# Mutating a nanobody against a PadR domain

The target is a transcription regulator PadR N-terminal domain-containing protein from Actinomycetes.

Target sequence: MADSQLRKGVLELIVLASLSRAPAYGGALLQRLENAGMAVSAGTLYPLLNRLKKAGHLAIHWEESPAGPPRKIYTITAAGRSYGERLAGEWRNLAAVVTSHLTALTTDRGDNNAGA

Starting nanobody, numbered sequentially along the chain: QVQLQESGGGLVQAGGSLRLSCAAAGRTDSLDDMGWFRQAPGKEREFVGTMELSGGDAYYADSVKGRFIISRDNAKNTVYLQMNSLKPEDTAVYYCAAIDEGSDWGDGDVYWGQGTQVTVSS

Structure prediction before any mutation:
Amino acid sequence: MADSQLRKGVLELIVLASLSRAPAYGGALLQRLENAGMAVSAGTLYPLLNRLKKAGHLAIHWEESPAGPPRKIYTITAAGRSYGERLAGEWRNLAAVVTSHLTALTTDRGDNNAGA
Amino acid sequence: QVQLQESGGGLVQAGGSLRLSCAAAGRTDSLDDMGWFRQAPGKEREFVGTMELSGGDAYYADSVKGRFIISRDNAKNTVYLQMNSLKPEDTAVYYCAAIDEGSDWGDGDVYWGQGTQVTVSS
């Protein structure tokens, strides 16, 4: 549960970053995230994609599938890139704060926890 | 859960028109898309068209593009398929279908109607 909430907090940024590199349908994006160590369920990812689309940060187009129904291809919009850049800036600030505090957790020898 | 009920099928002469309806009932607030599929005798079920319920965008198979139009009545939770310039090869059982926001047509559970027969005589 704690790991899930930490991952949820950055999932939106990682999704936007992934789609900035290349458009994808939802199944391909699930696989990209899994391969990157950020596995999520379809039940988590598809509502996020829909929310980003409704906010104007993603657009879709339909692509024919040779073996079945068409697929929604998600593409980041200019507004989505701007939003992602803002999130990335916020992440860098947060990451610096977190990193400056991690030494208290990871510098102890033995099995004790120094936790802040 | 969602229940889908098609209506409007029947027999029509080539060149004619029909309008199919699909009423959705149950937990319809979470639906992302509704669409139409068809199955001719001895053939696999094929995609006809889909509509995004939030924005009204529609996408059609090439075989029906320009002849079929999907529209929606939000007040009635109903999607329509207007079929114009019908050809004998359009003869099939037509199925209404829907997907939830946690799914996609290829990646999730699809709700299916019972189907309605459309027969186009030459």

All complexes here are computer models, so every binding outcome is a prediction rather than a measurement.

## Trial 1: tryptophan 105 to valine, aspartate 107 to isoleucine

How does the nanobody fare with two aliphatic residues in CDR3?

Prediction: Affinity decreases, and the starting design remains the parent sequence. Trp105 rests against target Trp62 and Pro69, while Asp107 hydrogen-bonds to target Tyr46 and the Gly27 backbone. The variant has no reliable pose, perhaps because valine covers less surface and isoleucine's side chain cannot hydrogen-bond.

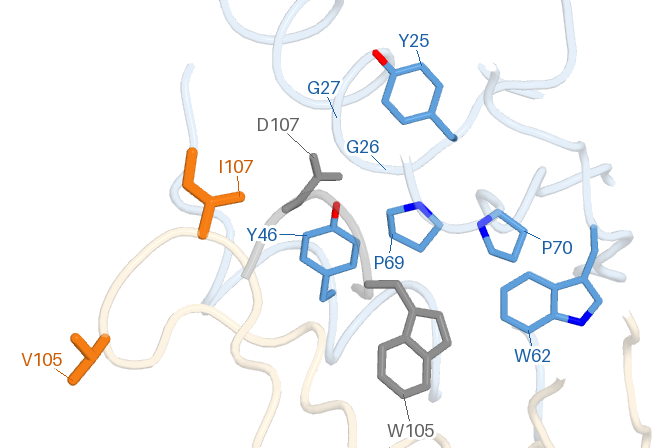
Tryptophan 105 to valine and aspartate 107 to isoleucine, overlaid on the parent pose, with old side chains gray, new ones orange, and target residues including Tyr46, Trp62 and Pro69 blue. Throughout, dashed lines are the polar contacts of just the one model drawn; the text counts only contacts that most of the models share.

## Trial 2: serine 54 to aspartate, valine 110 to threonine

What follows from an acid in CDR2 and a hydroxyl in CDR3?

Prediction: Binding improves, and both mutations enter the parent sequence. Ser54 only grazes target Lys54, whereas Asp54 forms a salt bridge with it. That probably explains the gain, since neither residue at binder position 110 holds a contact.

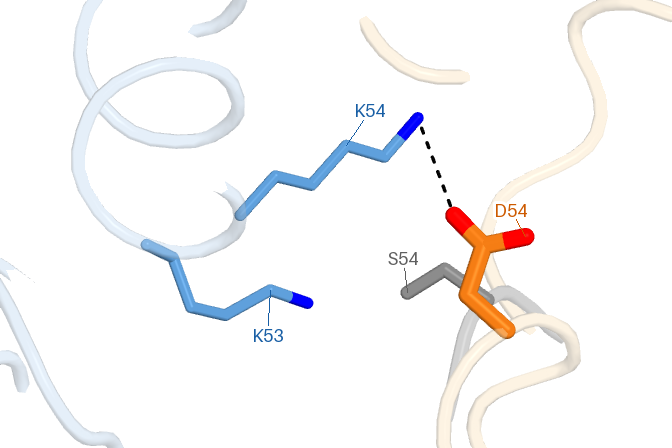
Serine 54 to aspartate, near target Lys53 and Lys54.

## Trial 3: threonine 50 to glutamate, tyrosine 59 to arginine, aspartate 104 to leucine, aspartate 107 to asparagine

How does redistributing charge across CDR2 and CDR3 affect binding?

Prediction: Affinity drops sharply, so the parent sequence stands. Binder Thr50 and Tyr59 lie against target Trp62, and both aspartates against target Tyr46. Charges may suit the Trp62 surface poorly, but no dependable pose emerges.

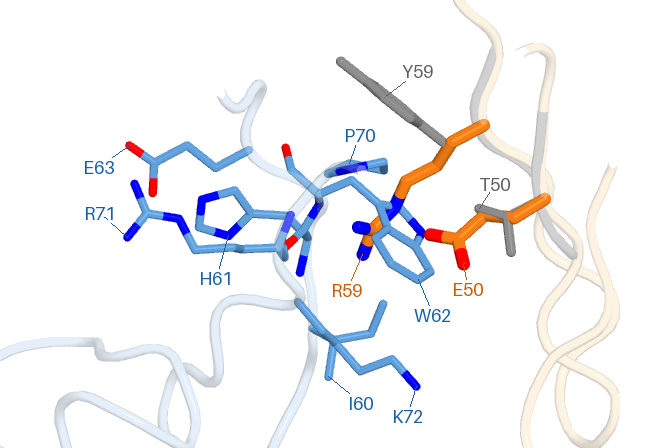
Threonine 50 to glutamate and tyrosine 59 to arginine, overlaid on the parent pose near target Trp62 and Pro70.

## Trial 4: glutamate 52 to aspartate, glycine 55 to aspartate, alanine 58 to threonine, aspartate 104 to asparagine

What do three CDR2 mutations and one in CDR3 do together?

Prediction: Affinity is essentially unchanged, and none is kept. Asp52 preserves the salt bridges to target Lys53 and Lys72, while Asp55 and Thr58 contribute little contact. Asn104 trades packing on target Tyr46 for a hydrogen bond to the Lys72 backbone, and binder Asp107 leaves Tyr46. Gains and losses may cancel.

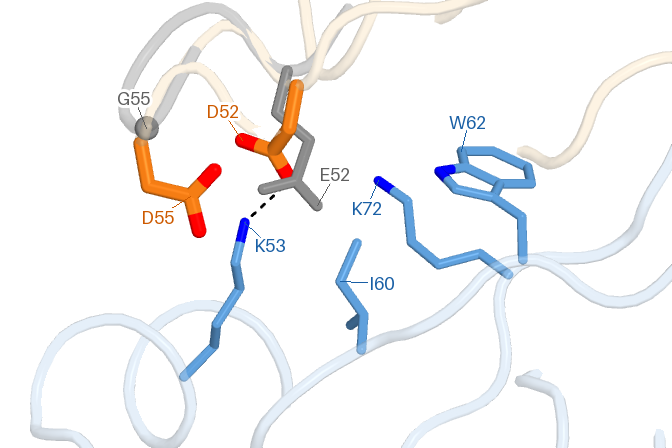
Glutamate 52 to aspartate and glycine 55 to aspartate, near target Lys53 and Lys72.

## Trial 5: tyrosine 59 to methionine, aspartate 107 to leucine

How do flexible nonpolar side chains fare in CDR2 and CDR3?

Prediction: They impair binding and are discarded. The binder gives up a ring against target Trp62 and Pro70 and a hydrogen bond to target Tyr46. With the pose uncertain, neither loss can be singled out.

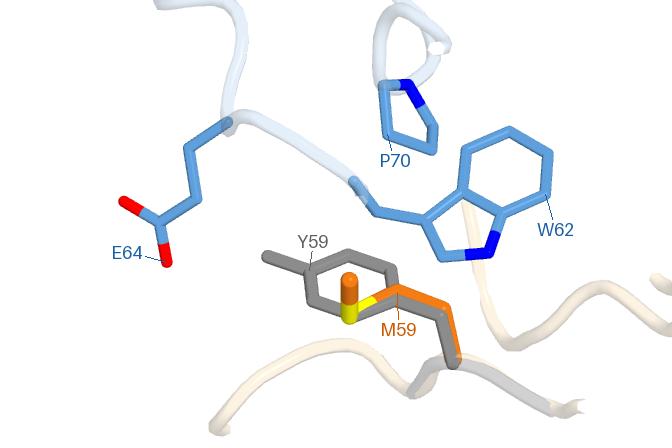
Tyrosine 59 to methionine, overlaid on the parent pose near target Trp62 and Pro70.

## Trial 6: glutamate 101 to proline, serine 103 to arginine

What happens when CDR3 becomes stiffer and more positive?

Prediction: Affinity increases greatly, giving a new parent sequence. The old residues hardly reach the target, but Pro101 sits against its Asn50, and Arg103 lies on its Tyr46 while making a backbone hydrogen bond to its Lys72.

Binder Gly102 gains a backbone hydrogen bond to target Tyr74, Asp104 moves from target Tyr46 to Trp62, and Asp32 pairs with target Lys54. Together, the mutations seem to reseat the loop.

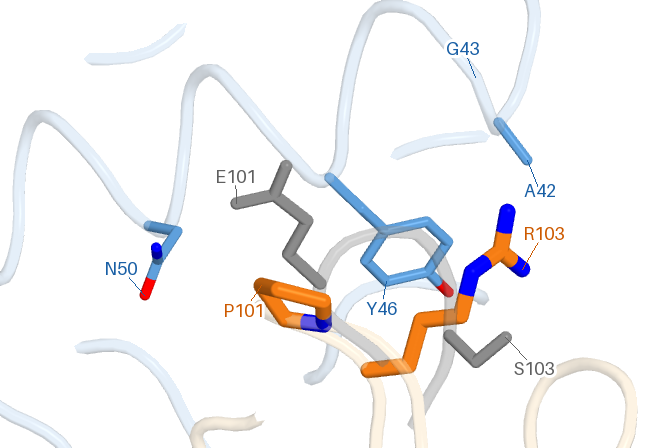
Glutamate 101 to proline and serine 103 to arginine, near target Tyr46 and Asn50.

## Trial 7: glutamate 52 to threonine, aspartate 54 to tryptophan

What is the effect of neutralizing two CDR2 acids?

Prediction: Binding is strongly impaired, and the parent sequence stays. Thr52 replaces a salt bridge to target Lys53 with a hydrogen bond. Trp54 leans on target Lys54, which Asp54 only brushes in this parent, and binder Asp104 loses its hold on target Trp62 and Arg71. The lysines appear to favor negative charge over bulk.

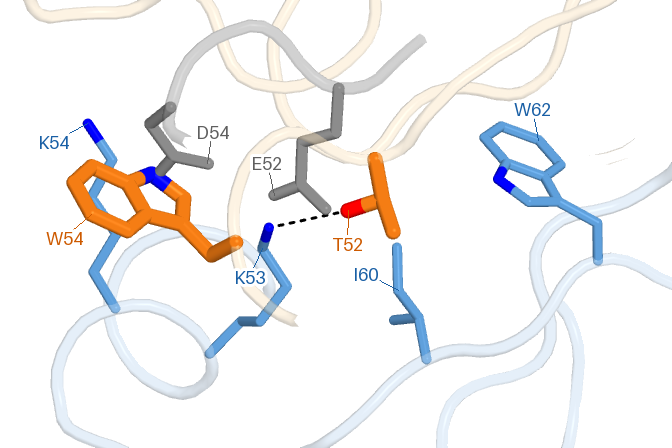
Glutamate 52 to threonine and aspartate 54 to tryptophan, near target Lys53 and Lys54.

## Trial 8: aspartate 33 to proline, glutamate 52 to glutamine, aspartate 54 to asparagine, tyrosine 59 to phenylalanine

How do these mostly size-preserving mutations in CDR1 and CDR2 fare?

Prediction: Affinity falls steeply, and all are dropped. Binder Asp33 and Glu52 pair with target Lys72 and Lys53, respectively. Removing three acids facing lysines is a plausible cause, though the variant cannot be placed reliably.

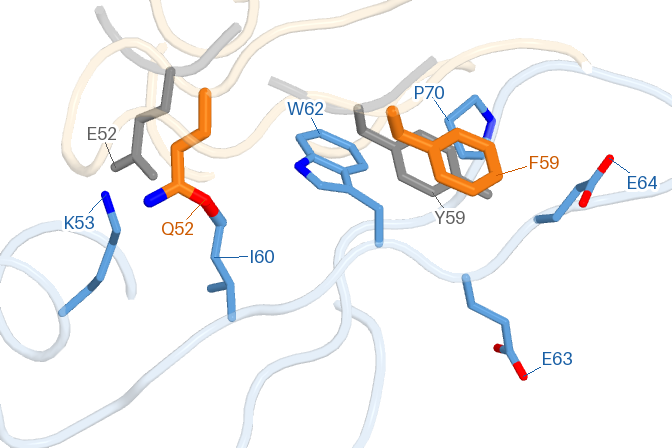
Glutamate 52 to glutamine and tyrosine 59 to phenylalanine, near target Lys53, Trp62 and Pro70.

## Trial 9: glutamate 52 to aspartate, aspartate 100 to glutamate, tryptophan 105 to tyrosine, glycine 106 to alanine

What comes of four conservative mutations in CDR2 and CDR3?

Prediction: Binding improves, and all four join the parent sequence. Asp52 still pairs with target Lys53, Tyr105 still covers target Trp62 and Pro69, and Glu100 makes no lasting contact. Ala106 adds packing against target Arg71.

Binder Asp32 switches from target Lys54 to Lys53 and Lys72, while hydrogen bonds from Arg103 and Asp107 disappear. The new contacts may outweigh these losses, but no mutation is isolated.

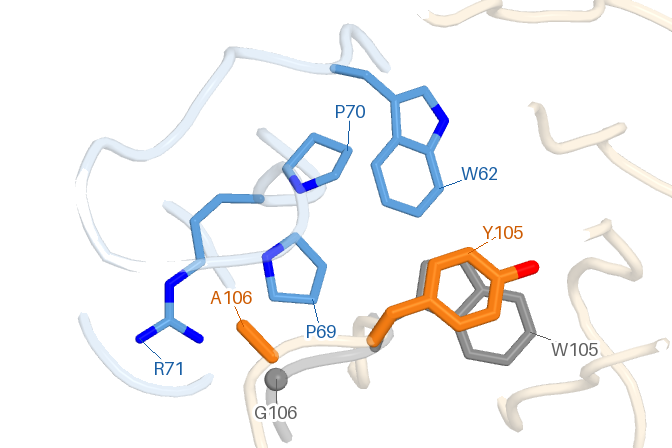
Tryptophan 105 to tyrosine and glycine 106 to alanine, near target Trp62, Pro69 and Arg71.

## Trial 10: glycine 55 to tyrosine, aspartate 104 to asparagine

What do a CDR2 ring and a CDR3 amide change?

Prediction: Affinity holds about level, so the parent sequence is retained. Tyr55 gains packing and a backbone hydrogen bond with target Lys53. Asn104 keeps the hydrogen bond to the target's Lys72 backbone but loses the Arg71 salt bridge and some packing, possibly offsetting that gain.

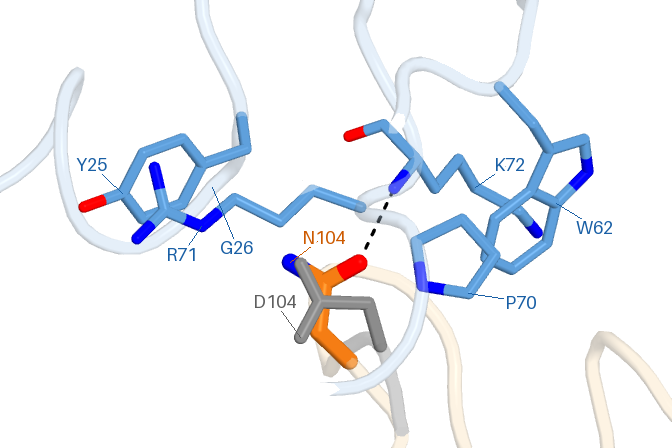
Aspartate 104 to asparagine, near target Trp62, Arg71 and Lys72.

## Trial 11: glycine 102 to asparagine, tyrosine 105 to arginine

How does CDR3 respond to these polar substitutions?

Prediction: A large decrease in affinity rules them out, and no convincing pose is found. Gly102's backbone bond to target Tyr74 may need a conformation that suits glycine, and arginine may replace the ring on target Trp62 and Pro69 poorly.

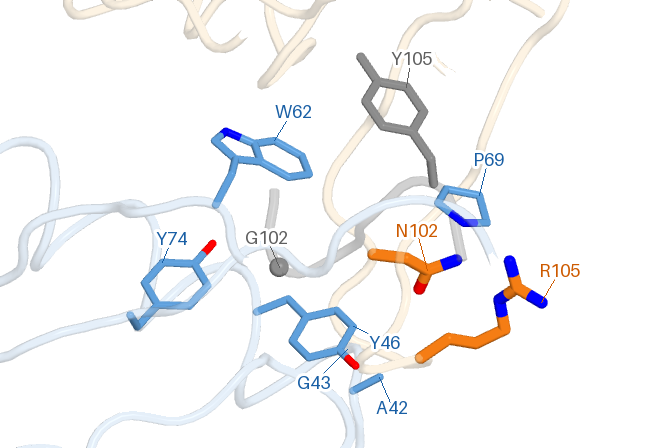
Glycine 102 to asparagine and tyrosine 105 to arginine, overlaid on the parent pose near target Trp62, Pro69 and Tyr74.

## Trial 12: aspartate 33 to tyrosine, arginine 103 to phenylalanine

What if rings replace charges in CDR1 and CDR3?

Prediction: Binding is severely impaired, and neither is adopted. Phe103 keeps contact with target Tyr46, but Tyr33 exchanges the salt bridge to target Lys72 for packing on Trp62 and Lys72. Binder Tyr59 and Tyr105 lose their contacts with target prolines, suggesting that the added bulk shifts the interface.

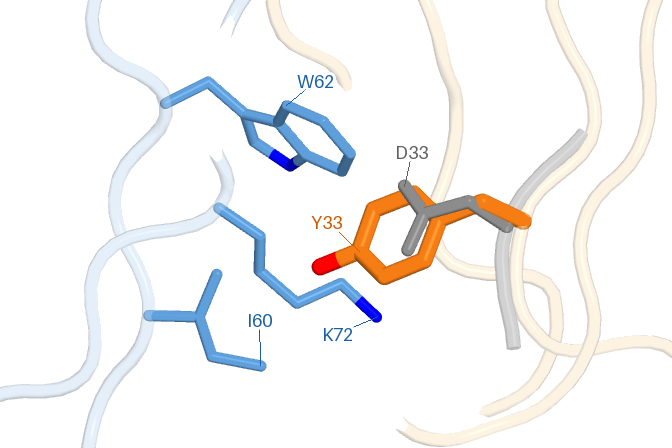
Aspartate 33 to tyrosine, near target Trp62 and Lys72.

## Trial 13: isoleucine 99 to phenylalanine, proline 101 to leucine

How do larger hydrophobic residues in CDR3 fare?

Prediction: Affinity decreases, leaving the parent sequence in place. Phe99 extends the contact with target Trp62 to Lys72, and Leu101 still meets target Asn50. However, binder Asp32 and Asp54 lose salt bridges to target Lys53 and Lys54, which may account for the decline.

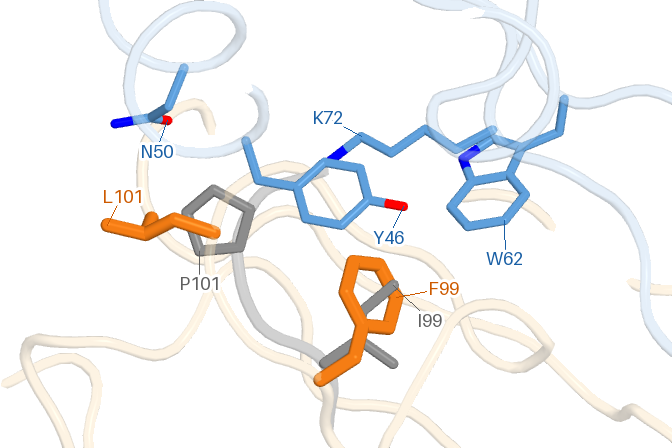
Isoleucine 99 to phenylalanine and proline 101 to leucine, near target Asn50, Trp62 and Lys72.

## Trial 14: tyrosine 59 to valine, arginine 103 to glutamine

What do shorter side chains in CDR2 and CDR3 do?

Prediction: They greatly impair binding and are rejected. Val59 reaches target Trp62 but no longer Pro70. Gln103 remains on target Tyr46, though without arginine's potential for a cation–π interaction. Either change could contribute.

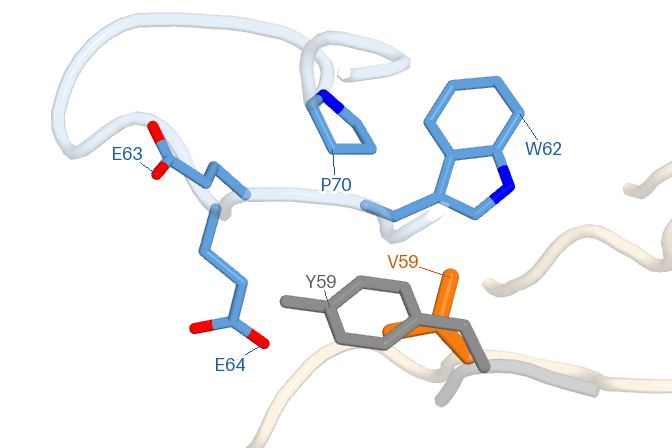
Tyrosine 59 to valine, near target Trp62 and Pro70.

## Trial 15: tyrosine 59 to phenylalanine, arginine 103 to isoleucine

What if these CDR2 and CDR3 positions both become nonpolar?

Prediction: Affinity declines, so the parent sequence carries on. Phe59 retains target Trp62 and Pro70 and adds Glu64, while Ile103 still touches target Tyr46. The contacts do not explain the loss.

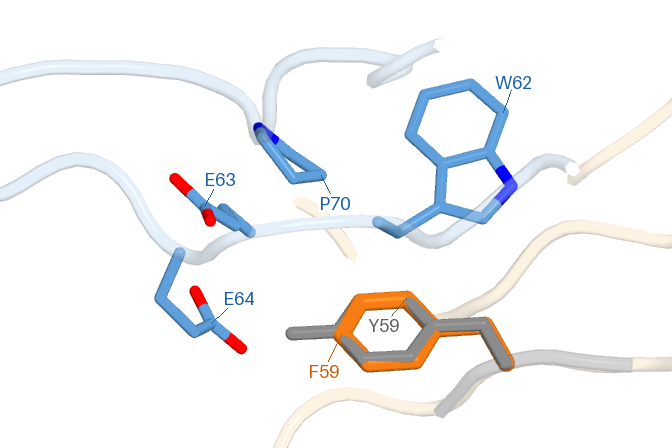
Tyrosine 59 to phenylalanine, near target Trp62, Glu64 and Pro70.

## Trial 16: arginine 103 to tyrosine, tyrosine 105 to phenylalanine

How does this aromatic pair perform in CDR3?

Prediction: The pair impairs binding and is set aside. Both keep their packing partners, and Tyr103 even adds a backbone hydrogen bond to target Lys72. Contacts offer no explanation, although arginine's charge or Tyr105's hydroxyl may matter.

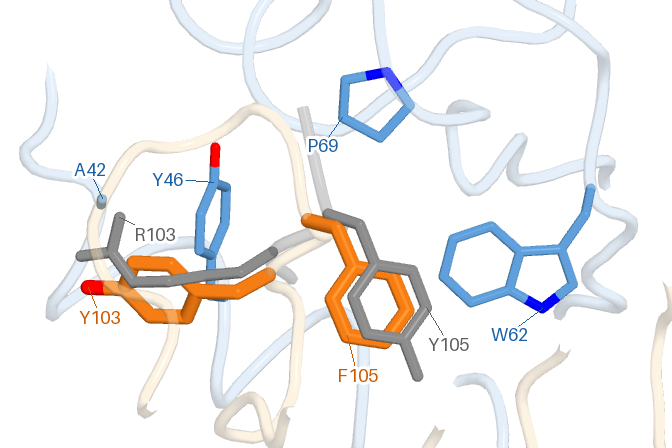
Arginine 103 to tyrosine and tyrosine 105 to phenylalanine, near target Tyr46, Trp62 and Pro69.

## Trial 17: aspartate 33 to serine, tyrosine 59 to lysine

What results from making CDR1 and CDR2 more positive?

Prediction: Affinity decreases, and the parent sequence is unchanged. Lys59 gains a salt bridge to target Glu64, but Ser33 reduces the one with target Lys72 to a hydrogen bond. Binder Asp104 and Ala106 also lose packing, so the gain may come at CDR3's expense.

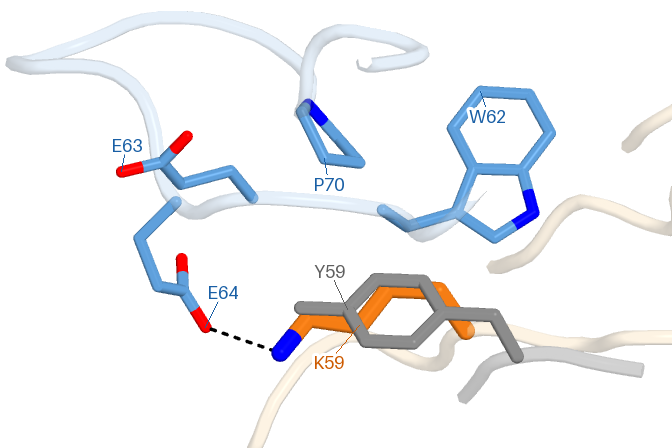
Tyrosine 59 to lysine, near target Trp62, Glu64 and Pro70.

## Trial 18: glycine 102 to proline, arginine 103 to proline

What do two more prolines do to CDR3?

Prediction: Binding is heavily impaired, and neither is kept. Proline restricts the backbone and lacks an amide hydrogen, which could disrupt Gly102's bond to target Tyr74. Arginine's long side chain on target Tyr46 also goes, and no trustworthy pose remains.

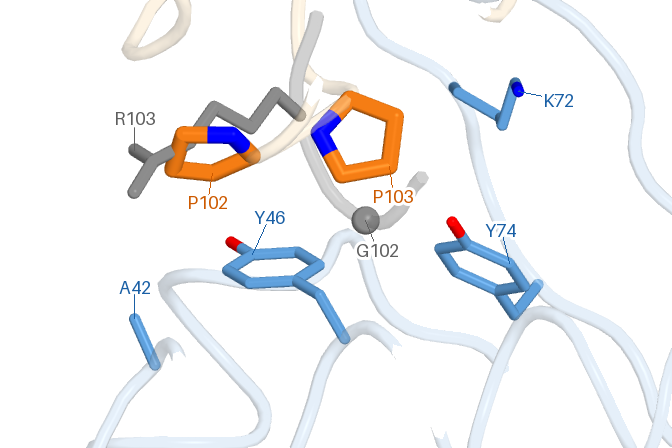
Glycine 102 to proline and arginine 103 to proline, near target Tyr46 and Tyr74.

## What this target wants from a binder

The best design combines the mutations of trials 2, 6 and 9, and its predicted affinity far exceeds that of the start.

Final sequence: QVQLQESGGGLVQAGGSLRLSCAAAGRTDSLDDMGWFRQAPGKEREFVGTMDLDGGDAYYADSVKGRFIISRDNAKNTVYLQMNSLKPEDTAVYYCAAIEPGRDYADGDTYWGQGTQVTVSS

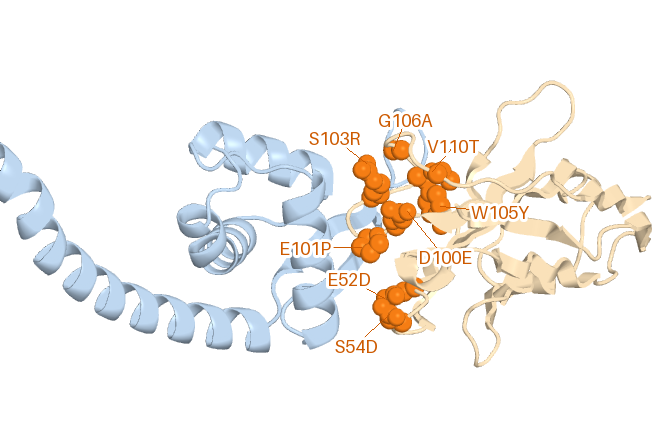
The final complex, with the target pale blue, the binder pale orange and mutated side chains as orange spheres.

The predictions favor acids at binder positions 32, 33, 52 and 54, facing target Lys53, Lys54 and Lys72. They also favor uncharged packing around the target's Trp62, Pro69 and Pro70, supplied by tyrosines at binder positions 59 and 105, Thr50, Ile99, and framework Phe37 and Phe47.

In CDR3, they favor Pro101, Gly102 and Arg103 against target Asn50, Tyr74 and Tyr46, respectively, with Ala106 on target Arg71. Binder position 104 appears to accept aspartate or asparagine.

Because mutations always come in groups, these preferences are inferences. The models argue against removing the lysine-facing acids, replacing Tyr59, Gly102 or Arg103, giving up the ring at binder position 105, or adding bulk at the cost of salt bridges.